The target is a heavy-metal-associated domain-containing protein from Sporomusaceae.

Target sequence: MSQQTVFTFTIEGMACNGCRSKAEKALQTVPGVALASVDLASKQARVEGNVSLPLLRQRIEDLGFTTLVQ

Starting antibody Fv, numbered sequentially along its heavy (H:) and light (L:) chains: VH: QVQLVQSGPEVKKPGTSMKISCKASGFTLTNYAIQWVRQARGQRLEWIGWILPKSGRTNYAQKFQERVTITRDMSTSTAYMELSSLRSEDTAVYYCAAAFEEFLAYAYWGQGTLVTVSS VL: DIQMTQSPSSLSASVGDRVTITCRASQSIEDSLNWYQQKPGRAPKLLIYAASKLQSGVPSRFSGSGSGTDFTLTISSLQPEDFATYYCQQNDSDTFTFGQGTKLEIK

Here is the predicted structure of the unmutated complex.
């Protein structure tokens, strides 16, 4: 059983309704991710898994969005 | 009262540029998305592009990519659309529309700006 | 780009009729579909967003349904003020597209 960590971060630049799903699917493909959700209204991504935050952020930024960590 | 007010009608020669303003009244642009749409007389609505005013990020329809620039001024809560190398087929009414980012529901529309391109 | 095809292009109907207008996407757009009403010389008015969500202030006789590629706008009992042109628009991808419109005329 690998150790699970929960990450939350903000995604800016989602200008289309399908942008939420696209970002969510991109996070779900990162090895080590157990769960990923993206909410358009709050702009929040929530990821559970054995993965690094920089990798998650890079995957989202490769789609053309910006990430912010609070 | 939330409303979008566009600049007045324009008559332009082919080969020139036009720039339309879209001023938000009753709200600031920060949490909104803006789209630009045009309609030639008797024709369908045609999407031009969008801007996210907070970041300035834009995207354009491929047809317009080489000729359109969408910008904004956050201090005046105004979006702009500039179309260059005008042709007669660019004669249309141009609209801006705003959606709250949370839902991307484009409920607020400007009154439209007629641009006439004639030689 | 995602192509949006509306049908019919025009129809005639009477006050009180049930009217159905369809919109088909060239690929799945999930629920990313908006419906607009437009009267001559006026800006479009948002009726429905996210395929089925009724915009504030829009009469409940308007409804939207569908997901994926096939979508329907229904007017349950047509009123005199409903004679207009109706457009669908997808906003699933970064490049939005409109259908060609459906003109609803008084019979």
């Amino acid at each position: 059983m690998s150790q699970q960590t929960v990450f939350t971060f903000t995604i800016e630049g989602m200008a289309c309704n399908g942008c939420r799903s696209k970002a969510e699917k991109a996070l779900q493909t990162v090895p080590g991710v157990a769960l990923a959700s993206v909410d358009l209204a709050s702009k929040q991504a929530r990821v559970e898994g054995n993965v690094s935050l920089p990798l998650l952020r890079q995957r989202i930024e490769d789609l053309g969005f910006t990430t912010l960590v609070q | 009262q939330v409303q979008l007010v566009q600049s007045g009608p324009e008559v332009k020669k082919p080969g020139t540029s036009m720039k339309i303003s879209c001023k938000a009244s009753g709200f600031t642009l920060t949490n909104y998305a803006i789209q630009w749409v045009r309609q030639a007389r008797g024709q369908r609505l045609e999407w031009i592009g969008w801007i996210l005013p907070k970041s300035g990020r834009t995207n354009y329809a491929q047809k317009f990519q080489e000729r359109v620039t969408i910008t904004r001024d956050m201090s005046t809560s105004t979006a702009y659309m500039e179309l260059s190398s005008l042709r007669s087929e660019d004669t249309a009414v141009y609209y801006c529309a705003a959606a709250f980012e949370e839902f991307l529901a484009y409920a607020y529309w400007g009154q439209g700006t007629l641009v006439t391109v004639s030689s | 780009d995602i192509q949006m095809t509306q049908s019919p292009s025009s129809l005639s109907a009477s006050v009180g009729d049930r009217v159905t207008i369809t919109c088909r996407a060239s690929q799945s757009i999930e629920d990313s579909l908006n419906w607009y009403q437009q009267k001559p010389g006026r800006a479009p008015k948002l009726l429905i967003y996210a395929a089925s969500k009724l915009q504030s202030g829009v009469p409940s006789r308007f409804s939207g349904s569908g997901s994926g590629t096939d979508f329907t706008l229904t007017i349950s009992s047509l009123q005199p003020e409903d004679f207009a042109t109706y457009y669908c628009q997808q906003n699933d991808s970064d490049t939005f597209t409109f259908g060609q419109g459906t003109k609803l005329e008084i019979k």

Every structure and binding outcome here is predicted rather than measured.

The first variant changes R to L at position H:57 and S to Q at position L:32. H:R57 hydrogen-bonds to the backbone of target G13 and G64 and lies against F65, while L:S32 hydrogen-bonds to N17. This sequence is predicted to bind much more loosely. It yields no reliable pose, and either mutation could be responsible.

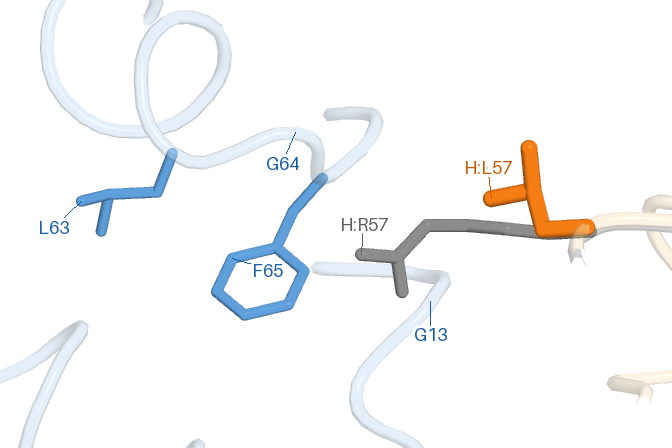
R to L at H:57, overlaid on the earlier pose near G13, G64 and F65, with the old side chain gray, the new one orange and target residues blue. Dashes in these pictures mark polar contacts in a single prediction; a bond that most other predictions lack is treated as absent in the text.

Again from the starting design, R goes to E at position H:57 and D to E at position L:92, whose backbone bonds to that of target G18. Under these mutations, predicted affinity falls steeply, and the complex cannot be placed with confidence. Reversing the charge at H:57 is the bolder change, but the pair doesn't isolate it.

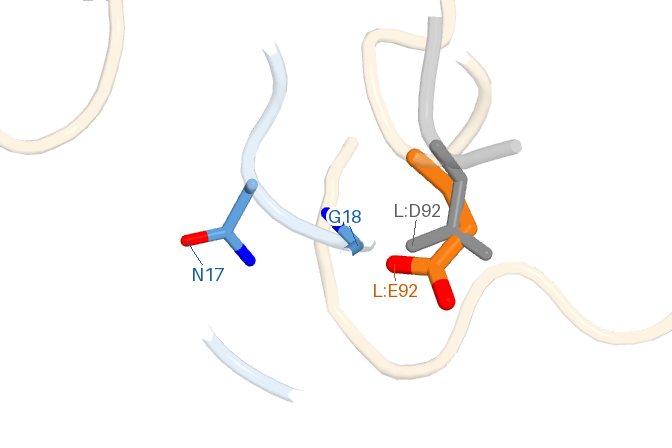
D to E at L:92, with target N17 and G18.

Next is F to G at position L:96, in CDR-L3, where the ring rests on target C16. The binder ends up binding worse in the model, with no settled pose. Glycine probably leaves a gap beside the cysteine and loosens the loop.

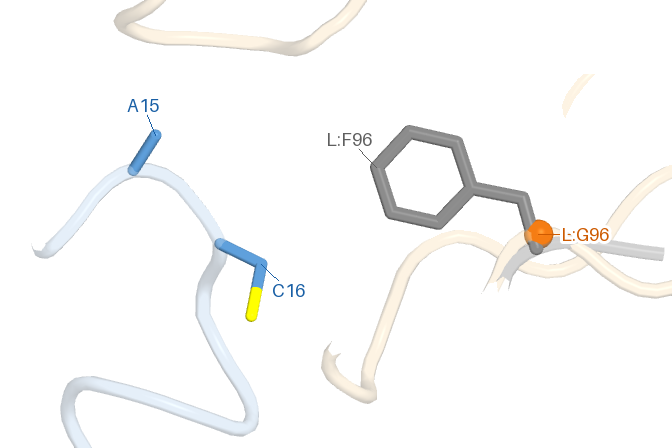
F to G at L:96, with target A15 and C16.

Another variant pairs D to N at position L:31 with S to T at position L:93. L:D31 hydrogen-bonds to target N17, and L:S93 only grazes C16. The predicted direction for binding is downward, and the pose is uncertain. Both mutations are conservative, though N17 may prefer a charged acceptor.

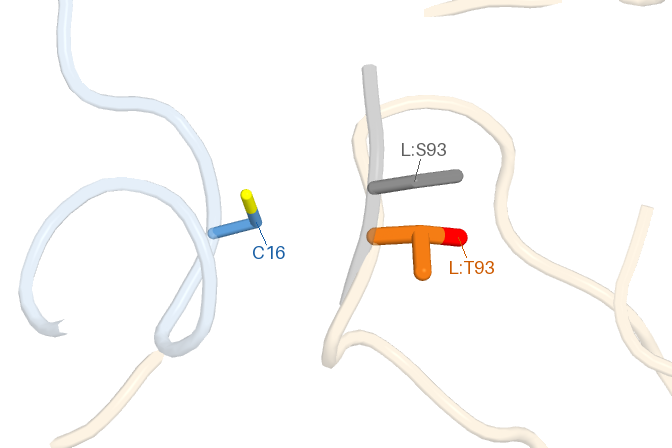
S to T at L:93, with target C16.

Y to M at position H:106 alters a CDR-H3 residue with no consistent target contact. Computed against the incumbent, the outcome is strongly negative, with no dependable pose. Contacts don't explain this; perhaps the tyrosine supports the loop or the pairing of the chains.

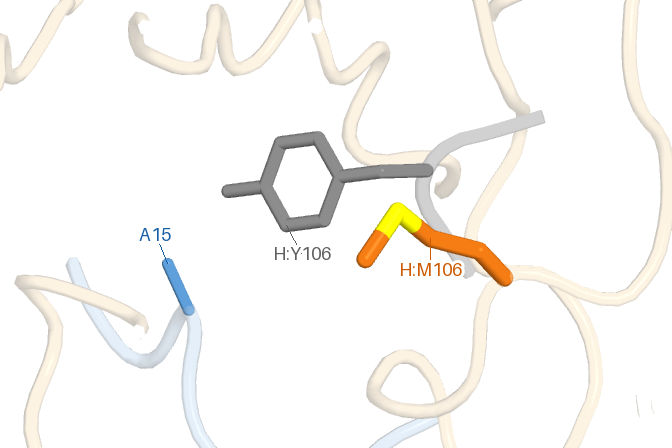
Y to M at H:106, with target A15.

The next variant combines K to R at position H:54, R to I at position H:57, D to F at position L:92 and F to Y at position L:96. H:K54 forms a salt bridge with target E12 but sits near the like charge of K43; the others touch the G13, G18 and C16 regions, respectively. This sequence is predicted to bind more loosely. No clear pose emerges, and the loss can't be pinned on any one mutation.

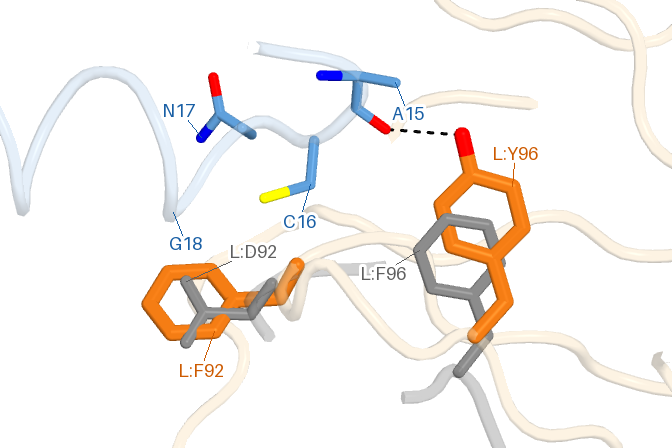
D to F at L:92 and F to Y at L:96, with target A15 through G18.

Then come L to H at position H:52, R to L at position H:57, E to W at position L:30 and D to S at position L:92. Alongside the contacts already described for H:57 and L:92, H:L52 covers target G13 and A15, and L:E30 pairs with K25. Predicted affinity drops sharply, leaving the pose unresolved. Losing both a nonpolar contact and a salt bridge could plausibly contribute.

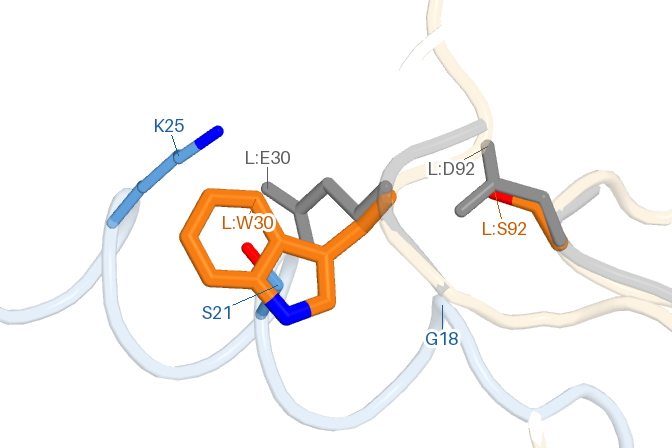
E to W at L:30 and D to S at L:92, overlaid on the earlier pose near target G18, S21 and K25.

E to Y at position L:30 changes only the partner of target K25. The binder is expected to end up binding far worse, and has no convincing pose. Tyrosine cannot make the salt bridge, so this helical lysine appears to want an acid opposite it.

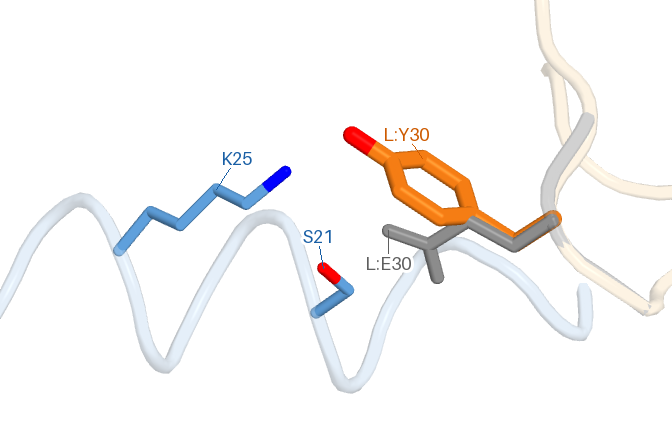
E to Y at L:30, overlaid on the earlier pose near target S21 and K25.

Now L goes to F at position H:104 and S to D at position L:93. H:L104 sits against target A15, C16 and L40, while L:S93 skims C16. Predicted binding moves upward, and this variant becomes the incumbent. H:F104 keeps the leucine's contacts and also reaches M14, and L:D93 lightly touches C16 and K22. Hydrogen bonds to the G18 backbone now come from L:S32 and L:N91 instead of L:D92. The ring probably fills the nonpolar patch better, and the acid may suit K22, but their effects aren't separated.

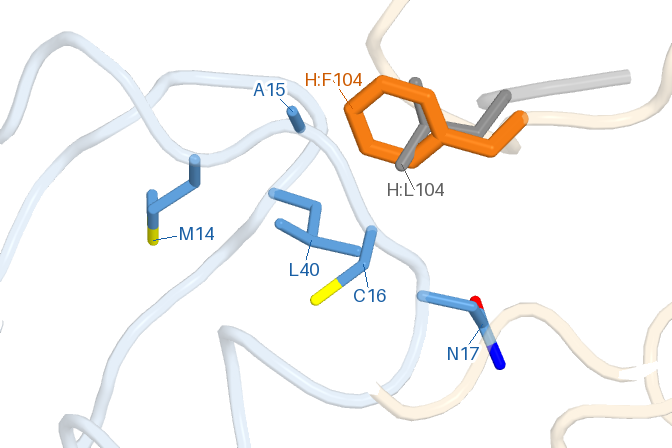
L to F at H:104, with target M14 through N17 and L40.

On that background, F goes to V at position H:104 and N to Q at position L:91. The ring covers the patch around target A15, and L:N91 bonds backbone to backbone with N17 and G18. Against the incumbent, the computed result is heavily negative, without a trustworthy pose. Valine may be too short for the patch, or glutamine may disturb CDR-L3.

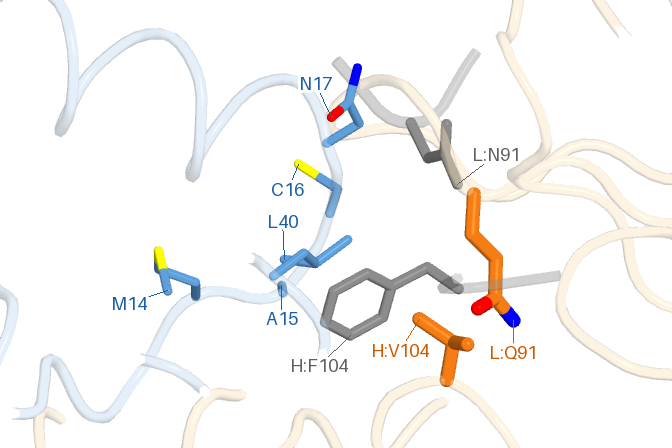
F to V at H:104 and N to Q at L:91, with target M14 through N17 and L40.

A broader variant takes R to E at position H:57, E to Y at position H:101, S to E at position L:32 and D to I at position L:94. Here H:R57 bonds to the target G13 backbone, H:E101 pairs with K43, L:S32 bonds to N17 and G18, and L:D94 brushes C16 and C19. The sequence is predicted to bind far more loosely, and its placement is unclear. Several polar contacts are at stake together, so the cause stays open.

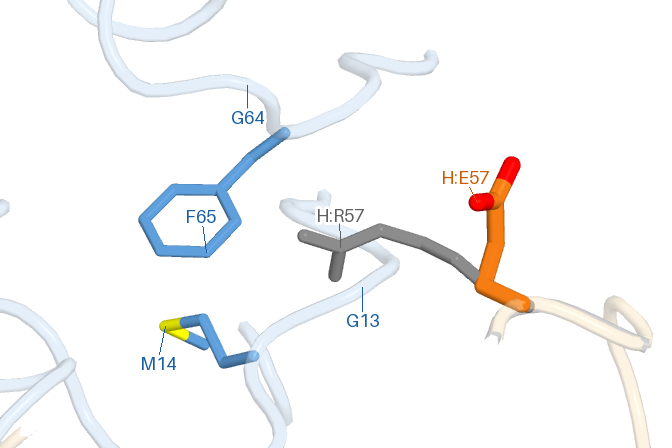
R to E at H:57, overlaid on the earlier pose near target G13, M14, G64 and F65.

S to M at position H:55 lengthens a CDR-H2 residue that makes no lasting contact with the target. Under this mutation, modelled affinity rises, and the variant takes over as incumbent. H:M55 lies against target E12 and G13. Its long, flexible side chain likely covers surface that serine couldn't reach.

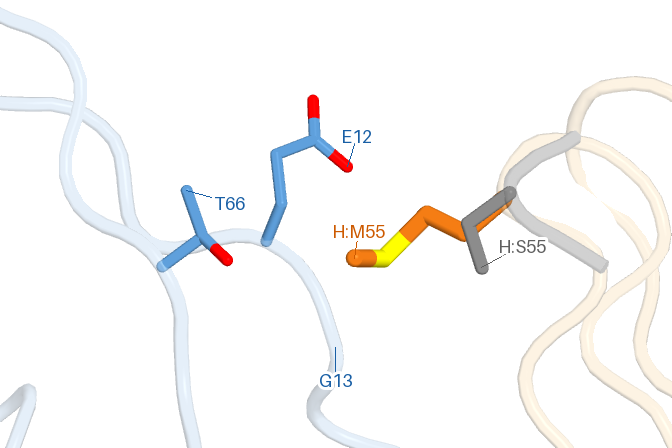
S to M at H:55, with target E12, G13 and T66.

The following variant has W to Y at position H:50, E to Q at position H:101, F to H at position H:103 and F to V at position L:96. The old residues, in order, rest on target A15, pair with K43, graze N17 and lean on C16. The binder ends up much worse by prediction, with no well-defined pose. Shrinking the rings around A15 and C16 could be costly, as could neutralizing the partner of K43.

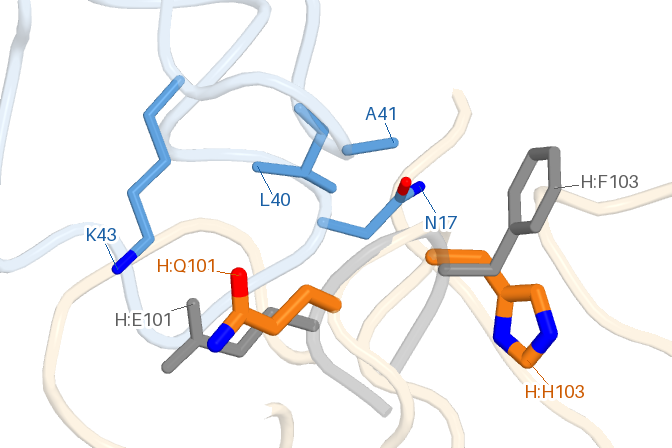
E to Q at H:101 and F to H at H:103, with target N17, L40, A41 and K43.

Next come F to T at position H:100, I to V at position L:29, D to L at position L:94 and F to Y at position L:96. The first two have no regular target contact; L:D94 just reaches C16 and C19, and L:F96 rests on C16. The predicted direction is upward, and all four mutations pass into the new incumbent.

H:T100 and L:V29 still make no consistent contact. L:L94 settles against target A15 and F65, while L:Y96 stays on C16 and adds a hydrogen bond to the A15 backbone. Elsewhere, H:R57 trades its bond to G13 for bonds to G64 and T66, H:M55 leaves G13, and H:E102 leaves A41. Replacing an acid beside nonpolar surface and adding a hydroxyl near the backbone both seem favorable, though neither is isolated, and L:Y96 also appeared in an earlier losing combination.

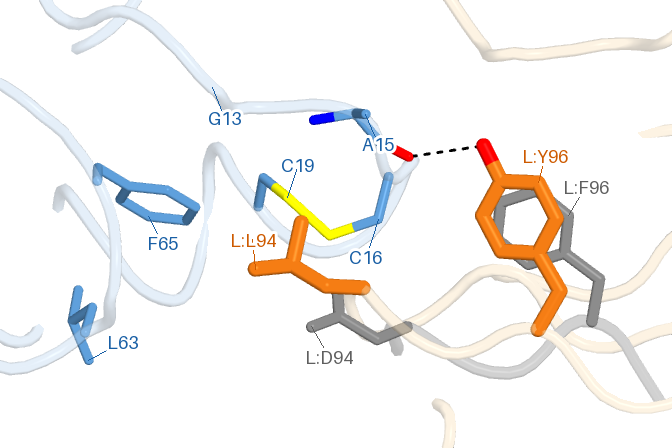
D to L at L:94 and F to Y at L:96, with target G13, A15, C16, C19 and F65.

E to N at position H:101 and F to S at position H:104 replace the partner of target K43 and the ring over M14, A15, C16 and L40. Compared with the incumbent, computed binding suffers badly, and no pose is secure. Small neutral polar residues presumably supply neither the charge nor the nonpolar cover.

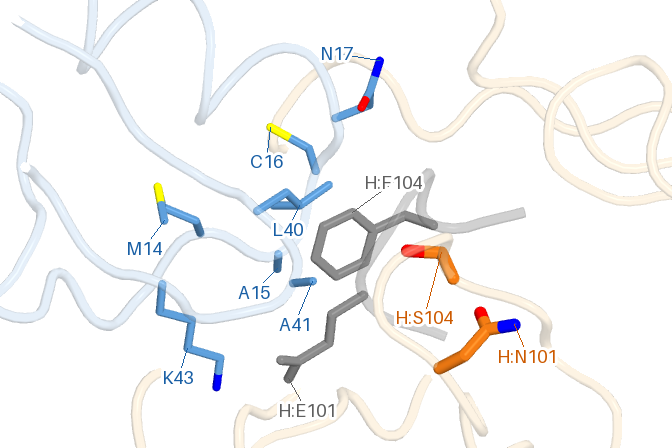
E to N at H:101 and F to S at H:104, with target M14 through N17, L40 and K43.

In CDR-L3, N goes to D at position L:91 and Y to S at position L:96. L:N91 bonds to the target N17 backbone, and L:Y96 engages A15 and C16. This sequence is expected to bind much more loosely, and its docking is ambiguous. Serine may leave a gap, as suspected for glycine, but the added charge could also matter.

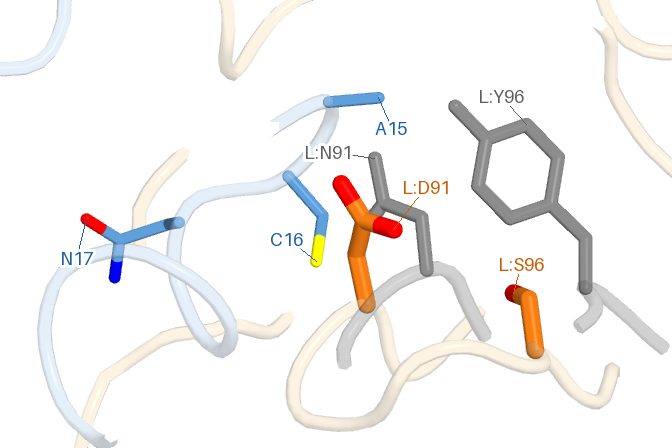
N to D at L:91 and Y to S at L:96, with target A15, C16 and N17.

N to L at position L:91, alone, changes a residue that meets target N17 through its backbone. Predicted affinity moves far downward. The backbone bond survives, and H:F104 and L:L94 pick up N17 and C16, respectively. However, H:E101 loses K43, H:F104 loses M14, and L:D31 loses its bond to N17. The asparagine side chain may help hold the surrounding loops in register, which would fit the glutamine and aspartate variants too.

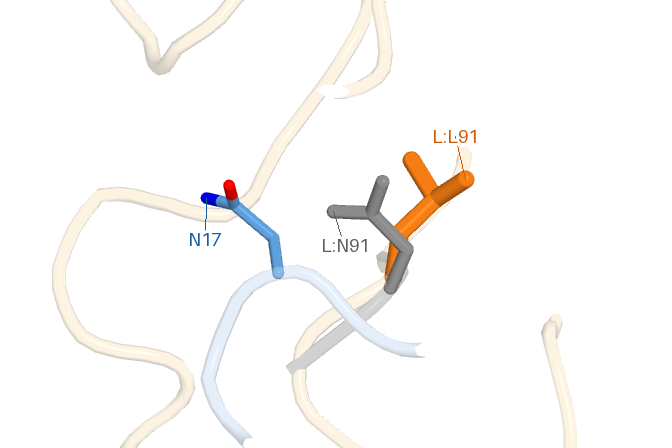
N to L at L:91, with target N17.

R to I at position H:57 replaces an arginine that now lies against target G13 and F65 and hydrogen-bonds to T66 and the G64 backbone. The binder ends up binding better in the prediction, and becomes the incumbent. H:I57 sits against E12 and G13, while L:L94 shifts from A15 to C19. Compact nonpolar packing seems to outweigh the arginine's hydrogen bonds in this background. Earlier losses involving H:57, including this same mutation, all carried other changes.

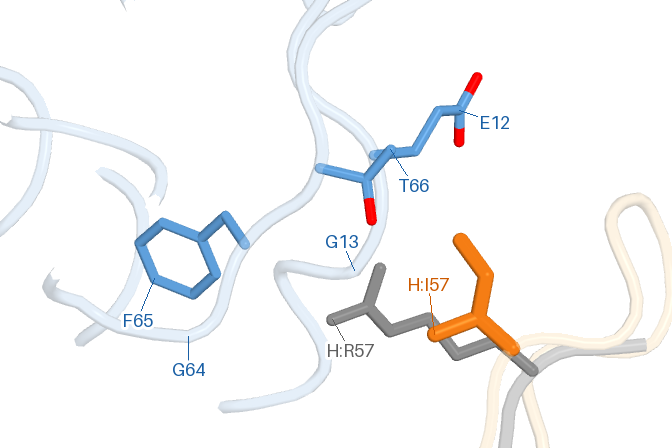
R to I at H:57, with target E12, G13 and G64 through T66.

This is the best design overall, predicted to bind far better than the start and with a confidently modelled interface. It carries H:M55, H:I57, H:T100, H:F104, L:V29, L:D93, L:L94 and L:Y96.

Its sequence: VH: QVQLVQSGPEVKKPGTSMKISCKASGFTLTNYAIQWVRQARGQRLEWIGWILPKMGITNYAQKFQERVTITRDMSTSTAYMELSSLRSEDTAVYYCAAATEEFFAYAYWGQGTLVTVSS VL: DIQMTQSPSSLSASVGDRVTITCRASQSVEDSLNWYQQKPGRAPKLLIYAASKLQSGVPSRFSGSGSGTDFTLTISSLQPEDFATYYCQQNDDLTYTFGQGTKLEIK

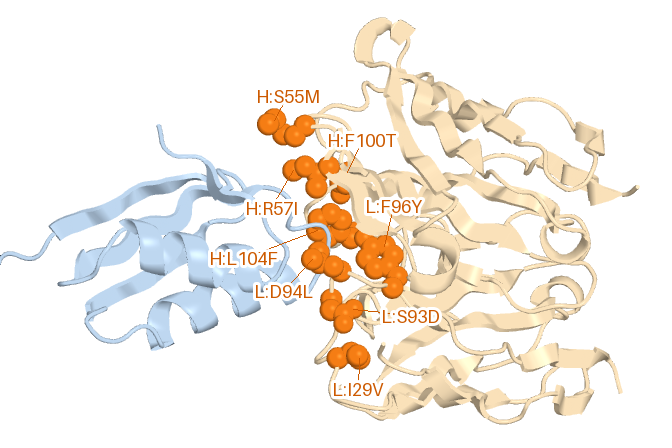
The whole final complex, with the target pale blue, the binder pale orange and side chains that differ from the start as orange spheres.

For this target, the predictions favor nonpolar cover along the stretch from E12 to C19. H:W50, H:L52 and H:F104 surround A15, and L:Y96 adds a ring on C16 and a bond to the A15 backbone. Aliphatic side chains suit the edges, with H:M55 and H:I57 by E12 and G13, and L:L94 by C19, G64 and F65. Target N17 is met by the small polar residues L:D31, L:S32 and L:N91. The lysines are matched by acids: L:E30 for K25, H:E101 for K43, and L:D92 for K22, which it bridges while also bonding to the G18 backbone.

The predictions argue most directly against removing the acid at L:30, stripping the ring from L:96, putting leucine at L:91 or putting methionine in place of H:Y106, even though that tyrosine makes no consistent target contact. Small residues at H:104 and neutral ones at H:101 also look unfavorable, although they were tried only alongside other mutations.